# Reading a minibinder's interface with a STAS domain, substitution by substitution

The target, a STAS domain-containing protein from a Chloroflexota bacterium: MPRVLGASRNTAKPFGLADRMPVRDESQGDKMEITITQAASPKAVTVMHLHGNVDSTTFEQFQNAAADLIAQGARDMVIDLTQTPYMSSAGLRALNVIYNSLRDENATRSDINAGVVKGTYKSPHLKLAAPSKRVLETLKMSGFDMFLEIHPNVASAVASF

The starting design, a 94-residue helical minibinder: SIKEAAEEQLEYIKELIEELREFVDGPESFDEKESGRFILQIFFALNELFDLIDEMDGDDEELEEFKDEVLDEVKDDVDEYIDEFLAEREEEEE

This is the structural model for those sequences.
């Protein structure tokens, strides 16, 4: 599938929606597979299924795919980590960027950050599902469980919206 | 004013990284709650910095390169600690 070459955001060739299937010509680095499904409960939920590690070689693919979905109107998202054995700080950065992109316009960053530290805020828009033991430990030791809901499976995460 | 805010935020991030380095060497270095507090502050501070950079007028290529440099510095310290933390947890399971 072809990839959007960003001469401009919307007039460029389609970024590859069903479309990330074509041959990818990367001379080095790993690729991850990302599949997208849509669910409803009672509002639309976009689920991103990550297949592979999220690290310095793959985080841009993950981050860019999420940005495209958000640009197309996705607001409530689940990141399915069932097939993600490892997440590095690059993966944490990508999650943090996606969280920031989905953050409600009605609250300032300092108000939200204070709520996270006090344990009174979690993102209503970005949720995680089914991390491995190793990934879950990374999420907890990095504090990402303080502001993101982590669910044991995708169905639970979707139902929580 | 945006440039000044970004410079202050960068200095704050440098302070947070230095505090993480001291925490890693300290007696509570594998405490999950304390670890999360240090690391989370760094990531929230990065969001603030990059939002400020995105508002700056300037050469897009230079600004993206600067973001990459900041991320490289943060990544080295955070990944090293994550890897050490996970290795310590695996040893305790025995």
């Amino acid at each position: 599938m072809p990839r959007v070459l960003g001469a401009s955001r919307n007039t460029a060739k389609p970024f590859g929606l069903a479309d990330r299937m074509p041959v990818r010509d990367e001379s080095q680095g790993d690729k991850m597979e990302i599949t997208i499904t849509q669910a409803a409960s009672p509002k639309a939920v976009t689920v991103m299924h990550l297949h592979g590690n999220v690290d310095s070689t793959t985080f841009e693919q993950f981050q860019n795919a999420a940005a495209d979905l958000i640009a197309q109107g996705a607001r409530d998202m689940v990141i399915d980590l069932t097939q993600t054995p490892y997440m590095s700080s690059a993966g944490l950065r990508a999650l943090n960027v996606i969280y920031n992109s989905l953050r409600d316009e009605n609250a300032t960053r300092s108000d939200i950050n204070a709520g996270v530290v006090k344990g009174t805020y979690k993102s209503p828009h970005l949720k995680l599902a089914a991390p491995s033991k190793r990934v879950l430990e990374t999420l907890k030791m990095s504090g990402f469980d303080m502001f993101l809901e982590i669910h044991p499976n995708v169905a639970s995460a979707v139902a929580s919206f | 004013s945006i440039k000044e805010a970004a410079e202050e935020q960068l200095e704050y991030i440098k302070e947070l990284i230095e505090e993480l380095r001291e925490f890693v060497d300290g007696p509570e270095s594998f405490d999950e709650k304390e670890s999360g507090r240090f690391i989370l502050q760094i990531f929230f501070a990065l969001n603030e910095l990059f939002d400020l950079i995105d508002e700056m007028d300037g050469d897009d290529e230079e600004l993206e390169e600067f973001k990459d440099e900041v991320l490289d510095e943060v990544k080295d310290d955070v990944d090293e600690y994550i890897d050490e933390f996970l290795a310590e947890r695996e040893e305790e399971e025995e």

The site is mostly helical. It combines hydrophobic target residues (L92, V116, M141, F144, M146, F147) with polar and charged ones (S89, R93, N96, N100, R109). The binder's second helix lies across it, and its third runs past target S89 and M141.

All structures and binding changes here are computed by a model, not measured. Each trial makes substitutions in the incumbent, the best design so far, and is compared with it.

## 1. F44Y+E48R

Binder F44 rests against target N113, V116 and F147, while binder E48 forms a salt bridge with target R109. Predicted affinity is much lower, and the starting design remains the incumbent.

The model cannot place this variant reliably. Arginine may repel target R109, or tyrosine's hydroxyl may suit the hydrophobic patch poorly; a paired change cannot separate these possibilities.

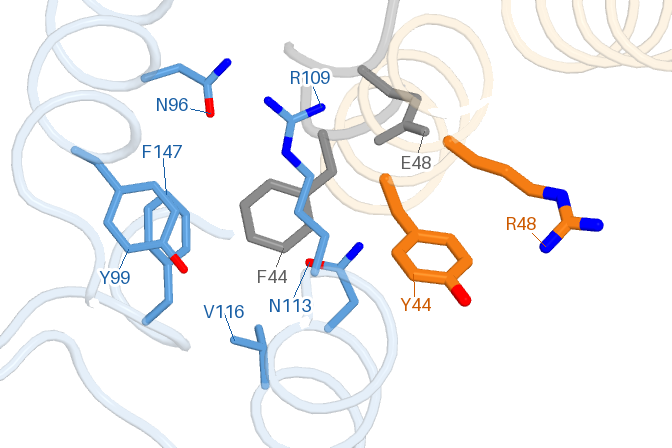
F44Y+E48R near target R109, N113, V116 and F147, with old side chains gray, new ones orange and target residues blue. These views use one predicted model apiece and draw its polar contacts as dashes; some don't hold up in repeat predictions, and the text doesn't count them.

## 2. I39V+L40N

Binder I39 touches target M141 and S142. Binder L40 lies against target G143, M146 and F147, with a backbone hydrogen bond to S142. The pair is predicted to be harmful and is dropped.

V39 keeps S142 but loses M141. N40 gains a hydrogen bond to the G143 backbone but loses M146 and F147. That bond probably cannot repay the lost hydrophobic contact.

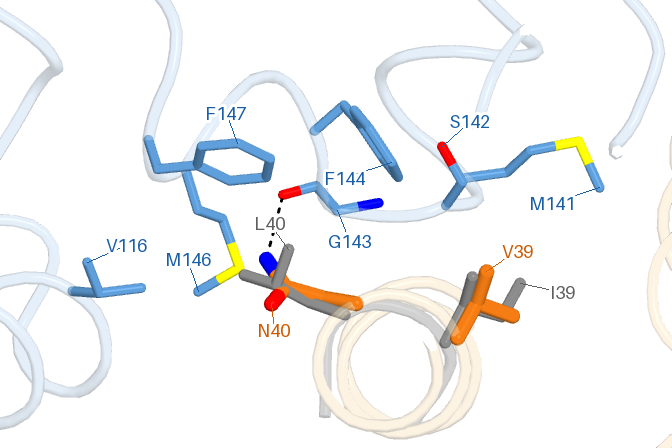
I39V+L40N beside target M141, S142, G143, M146 and F147.

## 3. F43Y+R89L

Binder F43 sits against target L92, R93 and F144, and binder R89 touches target E137. Predicted affinity is higher, making this variant the incumbent.

The binder shifts. Y43 keeps the old ring's partners and adds hydrogen bonds to target S89 and, through the backbone, N96. Binder L89 meets target M141, a nonpolar pairing. Elsewhere, binder R37 reaches target M146 and binder F50 reaches target V97, while backbone bonds to M141 disappear. Either substitution, or the shift they produce, could explain the gain.

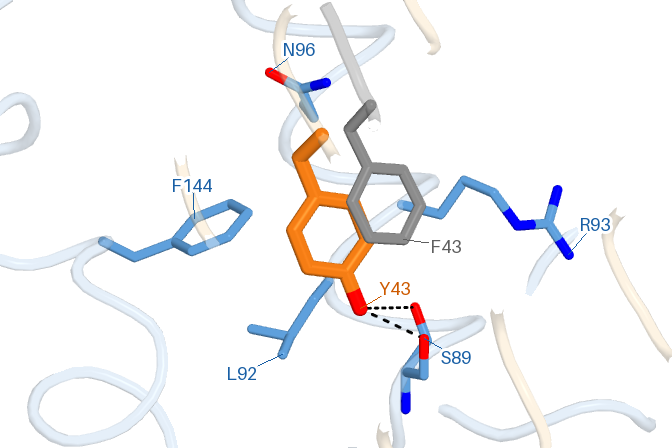
F43Y among target S89, L92, R93, N96 and F144.

## 4. F44N+D72N

Binder F44 now contacts target N113 and F147; binder D72 has no lasting partner on the target. With these substitutions predicted affinity is lower, so the incumbent stands.

N44 touches only N113, and binder N47 loses its bond to the target N96 backbone. Since N72 also stays clear of the target, the missing aromatic ring is the likelier cause.

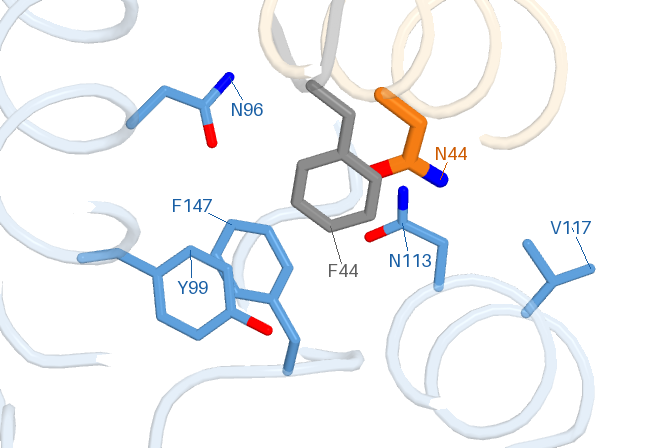
F44N near target N96, Y99, N113 and F147.

## 5. Y43D+L71D

Binder Y43 engages target S89, L92, R93, N96 and F144, whereas binder L71 only grazes target R93. The change is predicted to be very harmful and is discarded.

No dependable bound structure emerges. Aspartate at 43 would replace a large ring with a small charge beside hydrophobic residues, and losing L71 might also loosen the binder's own fold.

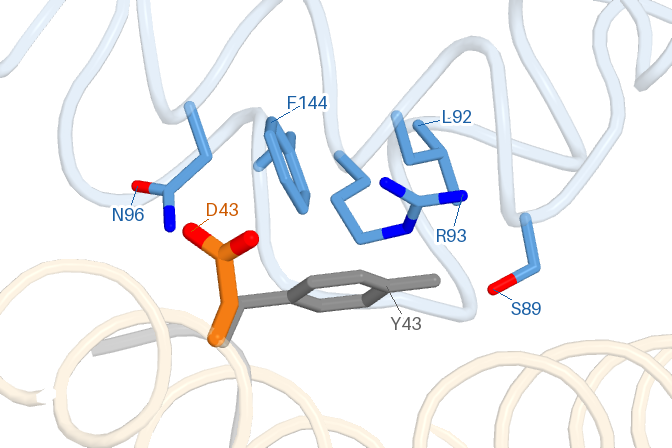
Y43D beside target S89, L92, R93, N96 and F144.

## 6. E90I

Binder E90 makes a salt bridge with target R134. The substitution is predicted to be harmless but no real help, and is not kept.

I90 leans on target E137 and T138 instead, and binder E48 regains its bridge to target R109. These gains may offset the loss, or the R134 bridge may contribute little.

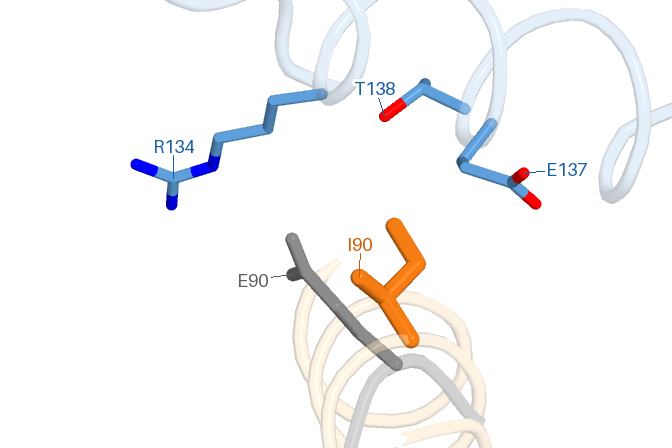
E90I near target R134, E137 and T138.

## 7. A5M

Binder A5, in the first helix, makes no steady contact with the target. Predicted affinity is essentially unchanged, as is the incumbent.

M5 stays out of reach too, which probably explains why the larger side chain adds nothing.

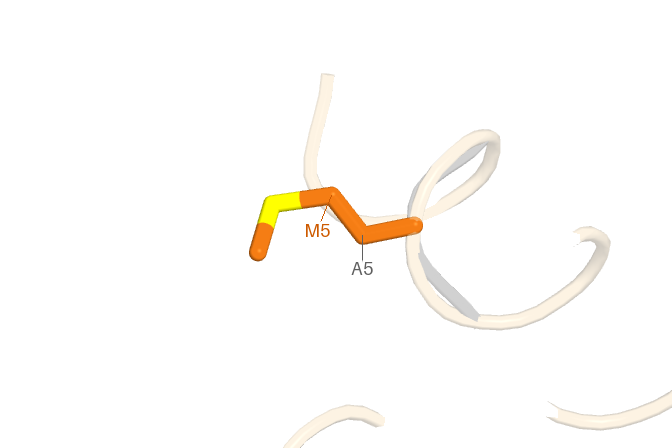
A5M, with no target residue close enough to draw.

## 8. I39K+D83Y

Binder I39 touches target S142, and binder D83 lies against target S89, hydrogen bonding to its backbone. Predicted affinity is far lower, and neither substitution is kept.

The model finds no convincing placement. Tyrosine may be too bulky for the spot where aspartate meets that backbone, while lysine puts a charge into a close contact. Either could be responsible.

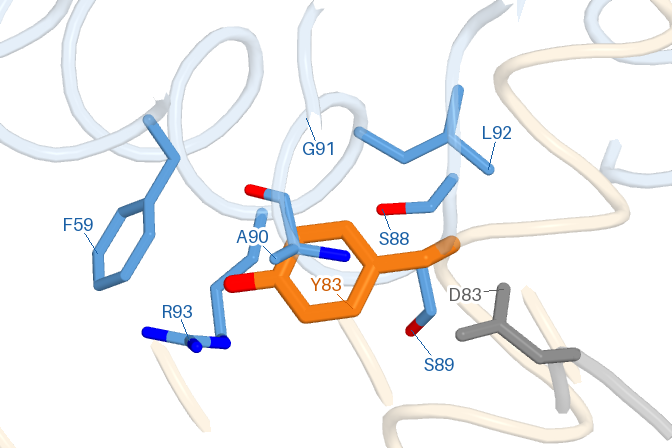
D83Y beside target S88, S89, A90 and R93.

## 9. E32D

Binder E32 rests on target M141. Predicted affinity stays about the same, so the incumbent keeps E32.

The shorter D32 no longer holds any target contact, suggesting that glutamate's contact with methionine is worth little.

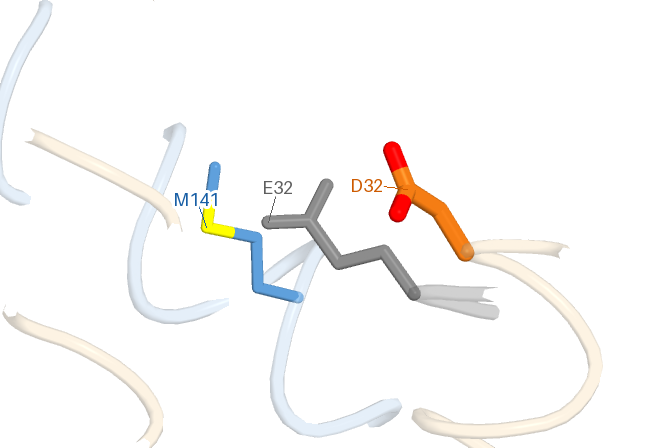
E32D near target M141.

## 10. L40I

Binder L40 sits against target G143, F144, M146 and F147. This substitution is predicted to be helpful, and the variant becomes the incumbent.

I40 touches the same residues. Around target S89, side-chain hydrogen bonding passes from binder Y43 and D79 to binder D83. The contacts offer no clear explanation, though isoleucine's branching may fit this patch better while preserving the hydrophobic character that asparagine lacks.

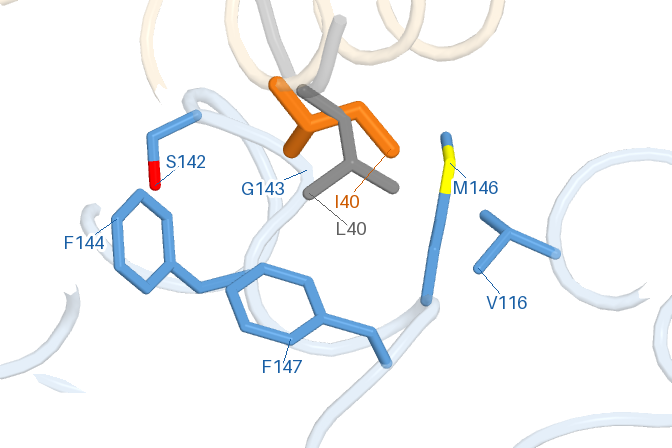
L40I against target G143, F144, M146 and F147.

## 11. R37M+F44S

Binder R37 touches target M146, and binder F44 covers target N113, V116 and F147. Together the substitutions are predicted to be strongly harmful, and the incumbent stays.

M37 retains M146, but S44 offers only a hydrogen bond to N113. The binder moves, separating binder F50 from target V97 and binder D51 from target N100. Serine probably leaves too much of the ring's space empty, although M37 may contribute.

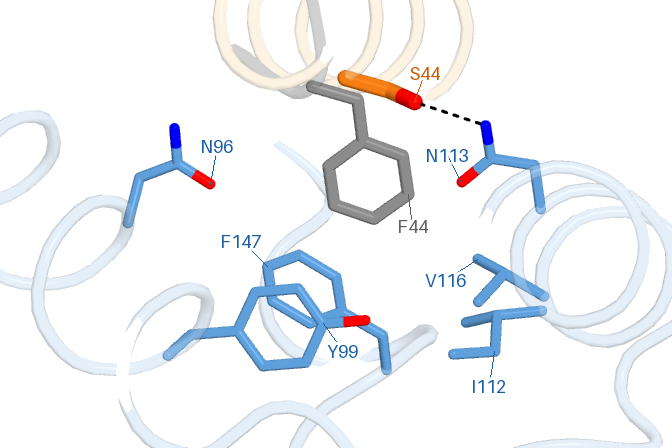
F44S near target N113, V116 and F147.

## 12. E80K

Binder E80, on the third helix, has no consistent target partner. Reversing its charge is predicted to be harmless, but brings no gain and is not carried forward.

K80 finds no partner either, so charge here seems to matter little.

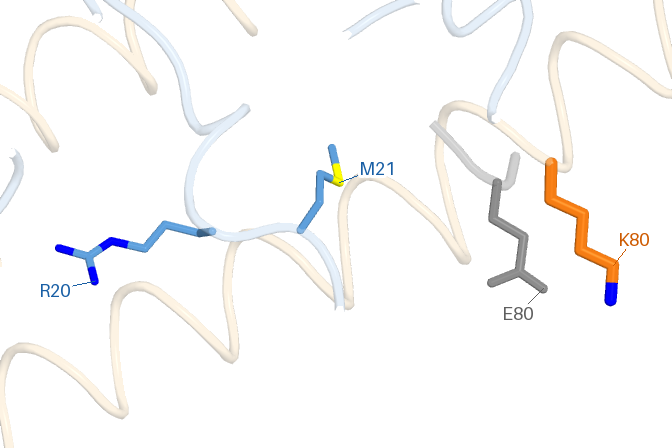
E80K with target R20 and M21.

## 13. F44S+N47S

Binder F44 contacts target N113, V116 and F147. Binder N47 hydrogen bonds to target N96 and touches N100. Predicted affinity is much lower, leaving the incumbent in place.

S44 merely brushes N96 and N113, and S47 bonds to N100 instead of N96. Again the binder shifts, and its F50 and D51 lose target V97 and N100. Both serine-44 variants share this pattern, implicating the lost ring without clearing N47S.

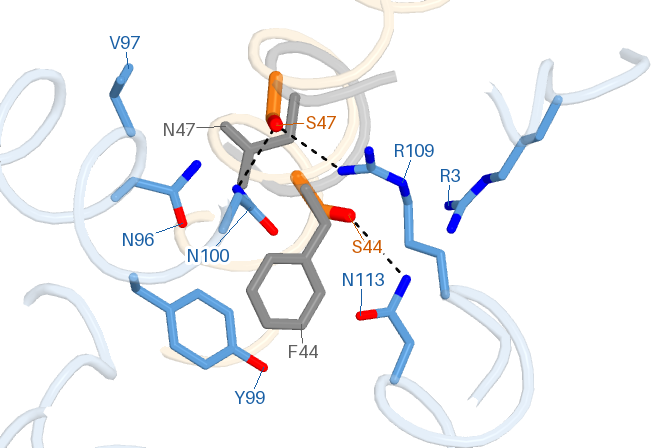
F44S+N47S near target N96, Y99, N100 and N113.

## 14. E32L+G36K

Binder E32 touches target M141 and sits near the similarly charged target E137. Binder G36 scarcely reaches target M141, S142 and G143. Predicted affinity is higher, and both substitutions join the incumbent.

L32 keeps the M141 contact without the charge repulsion. K36 lies along target G143 and M146, hydrogen bonds to the K140 backbone and forms a salt bridge with D145, while binder R37 leaves M146. Lysine suits this spot because its long chain can cover nonpolar surface while its tip meets an acid. Neither substitution is tested alone, so the credit belongs to the pair.

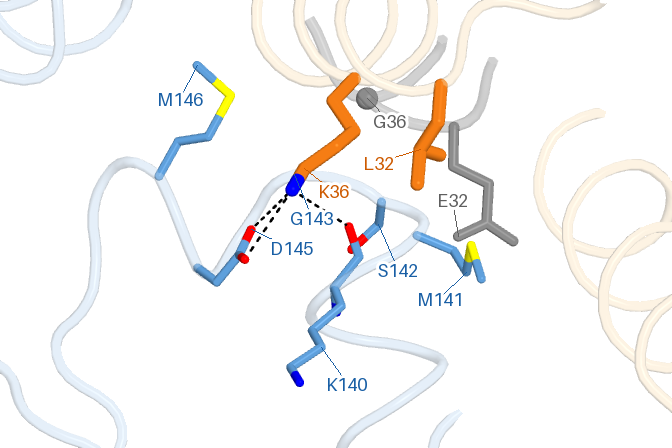
E32L+G36K beside target K140, M141, G143, D145 and M146.

## 15. D51N

Binder D51 hydrogen bonds to target N100 and forms a salt bridge with target R109. The substitution is predicted to be harmful and is set aside.

N51 loses both interactions, only skimming N100. The binder shifts, and its I40 loses target F147. Because asparagine is nearly the size of aspartate, the negative charge is probably what matters.

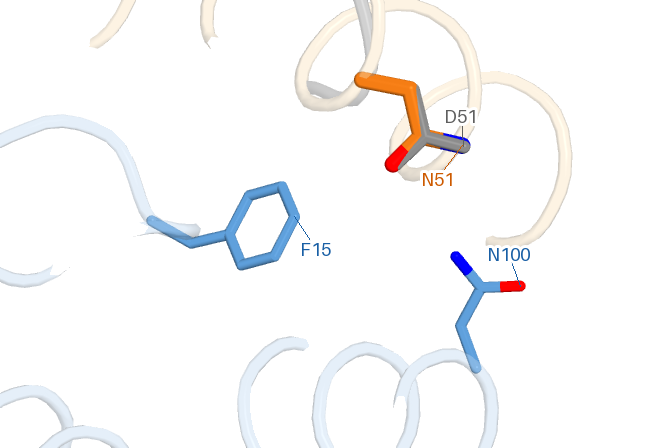
D51N near target F15 and N100.

## 16. F23M+F44N

Binder F23, in the first helix, has no steady target contact. Binder F44 nestles against target Y99, N113, V116 and F147. Here predicted affinity is lower, and the incumbent is retained.

M23 stays off the target. N44 exchanges the ring's contacts for hydrogen bonds to target N96 and N100, and the shifted binder loses the bridge from its K36 to target D145. Polar bonds again seem a poor replacement for the ring, though M23 could affect the fold.

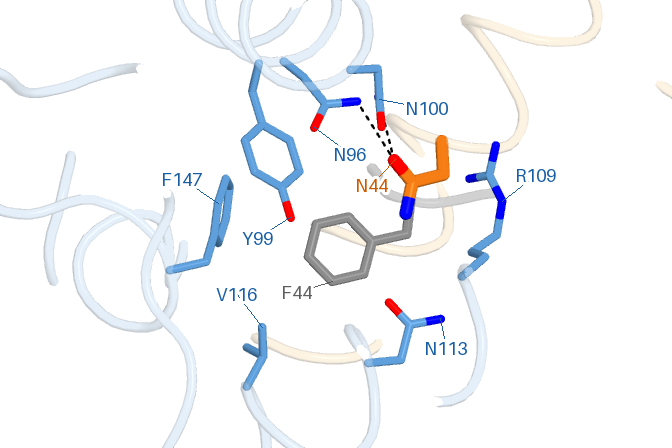
F44N among target N96, Y99, N100, V116 and F147.

## 17. R37Y+K75F

Binder R37 now touches target V117, and binder K75 lightly contacts target R93. The pair is predicted to be harmful and is not adopted.

Y37 keeps V117 and F75 reaches target M21, while binder F44 loses target N113. These modest changes do not clearly explain the decline.

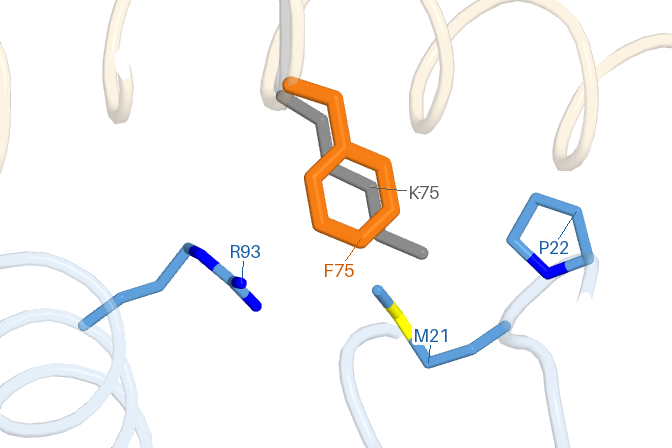
K75F near target M21, P22 and R93.

## The resulting design

The best design comes from trial 14 and carries E32L+G36K+L40I+F43Y+R89L. Its predicted affinity is much higher than the starting design's, and its interface is modelled with confidence.

Its sequence: SIKEAAEEQLEYIKELIEELREFVDGPESFDLKESKRFIIQIYFALNELFDLIDEMDGDDEELEEFKDEVLDEVKDDVDEYIDEFLAELEEEEE

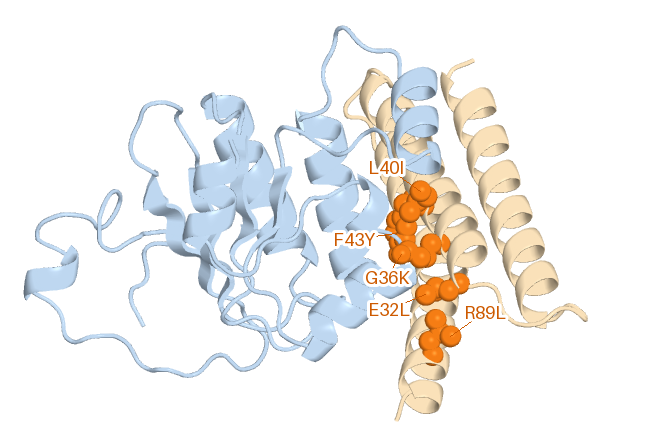
The final complex, with the target pale blue, the binder pale orange and side chains that differ from the start as orange spheres.

## What this target wants

The predictions favor a hydrophobic core on the binder's second helix: isoleucine at 40 against target M146 and F147, an aromatic ring at 43 against L92, R93 and F144, and phenylalanine at 44 against Y99, V116 and F147. Every variant replacing F44 fares worse, even with tyrosine, though each also carries another substitution.

Around that core, they favor matched polar partners. Binder D51 faces target R109 and N100, and this acid has the most direct support. Evidence from paired substitutions also points to binder K36 by target D145, N47 by target N96, D83 by target S89, and leucines at binder 32 and 89 by target M141.

The modelled results argue against small polar side chains at binder 40, 43 and 44, against neutralizing D51 and, more tentatively, against a positive charge at 48 or bulk at 83. The substitutions tried at binder 5, 80 and 90 make little predicted difference, so those positions appear to offer more freedom.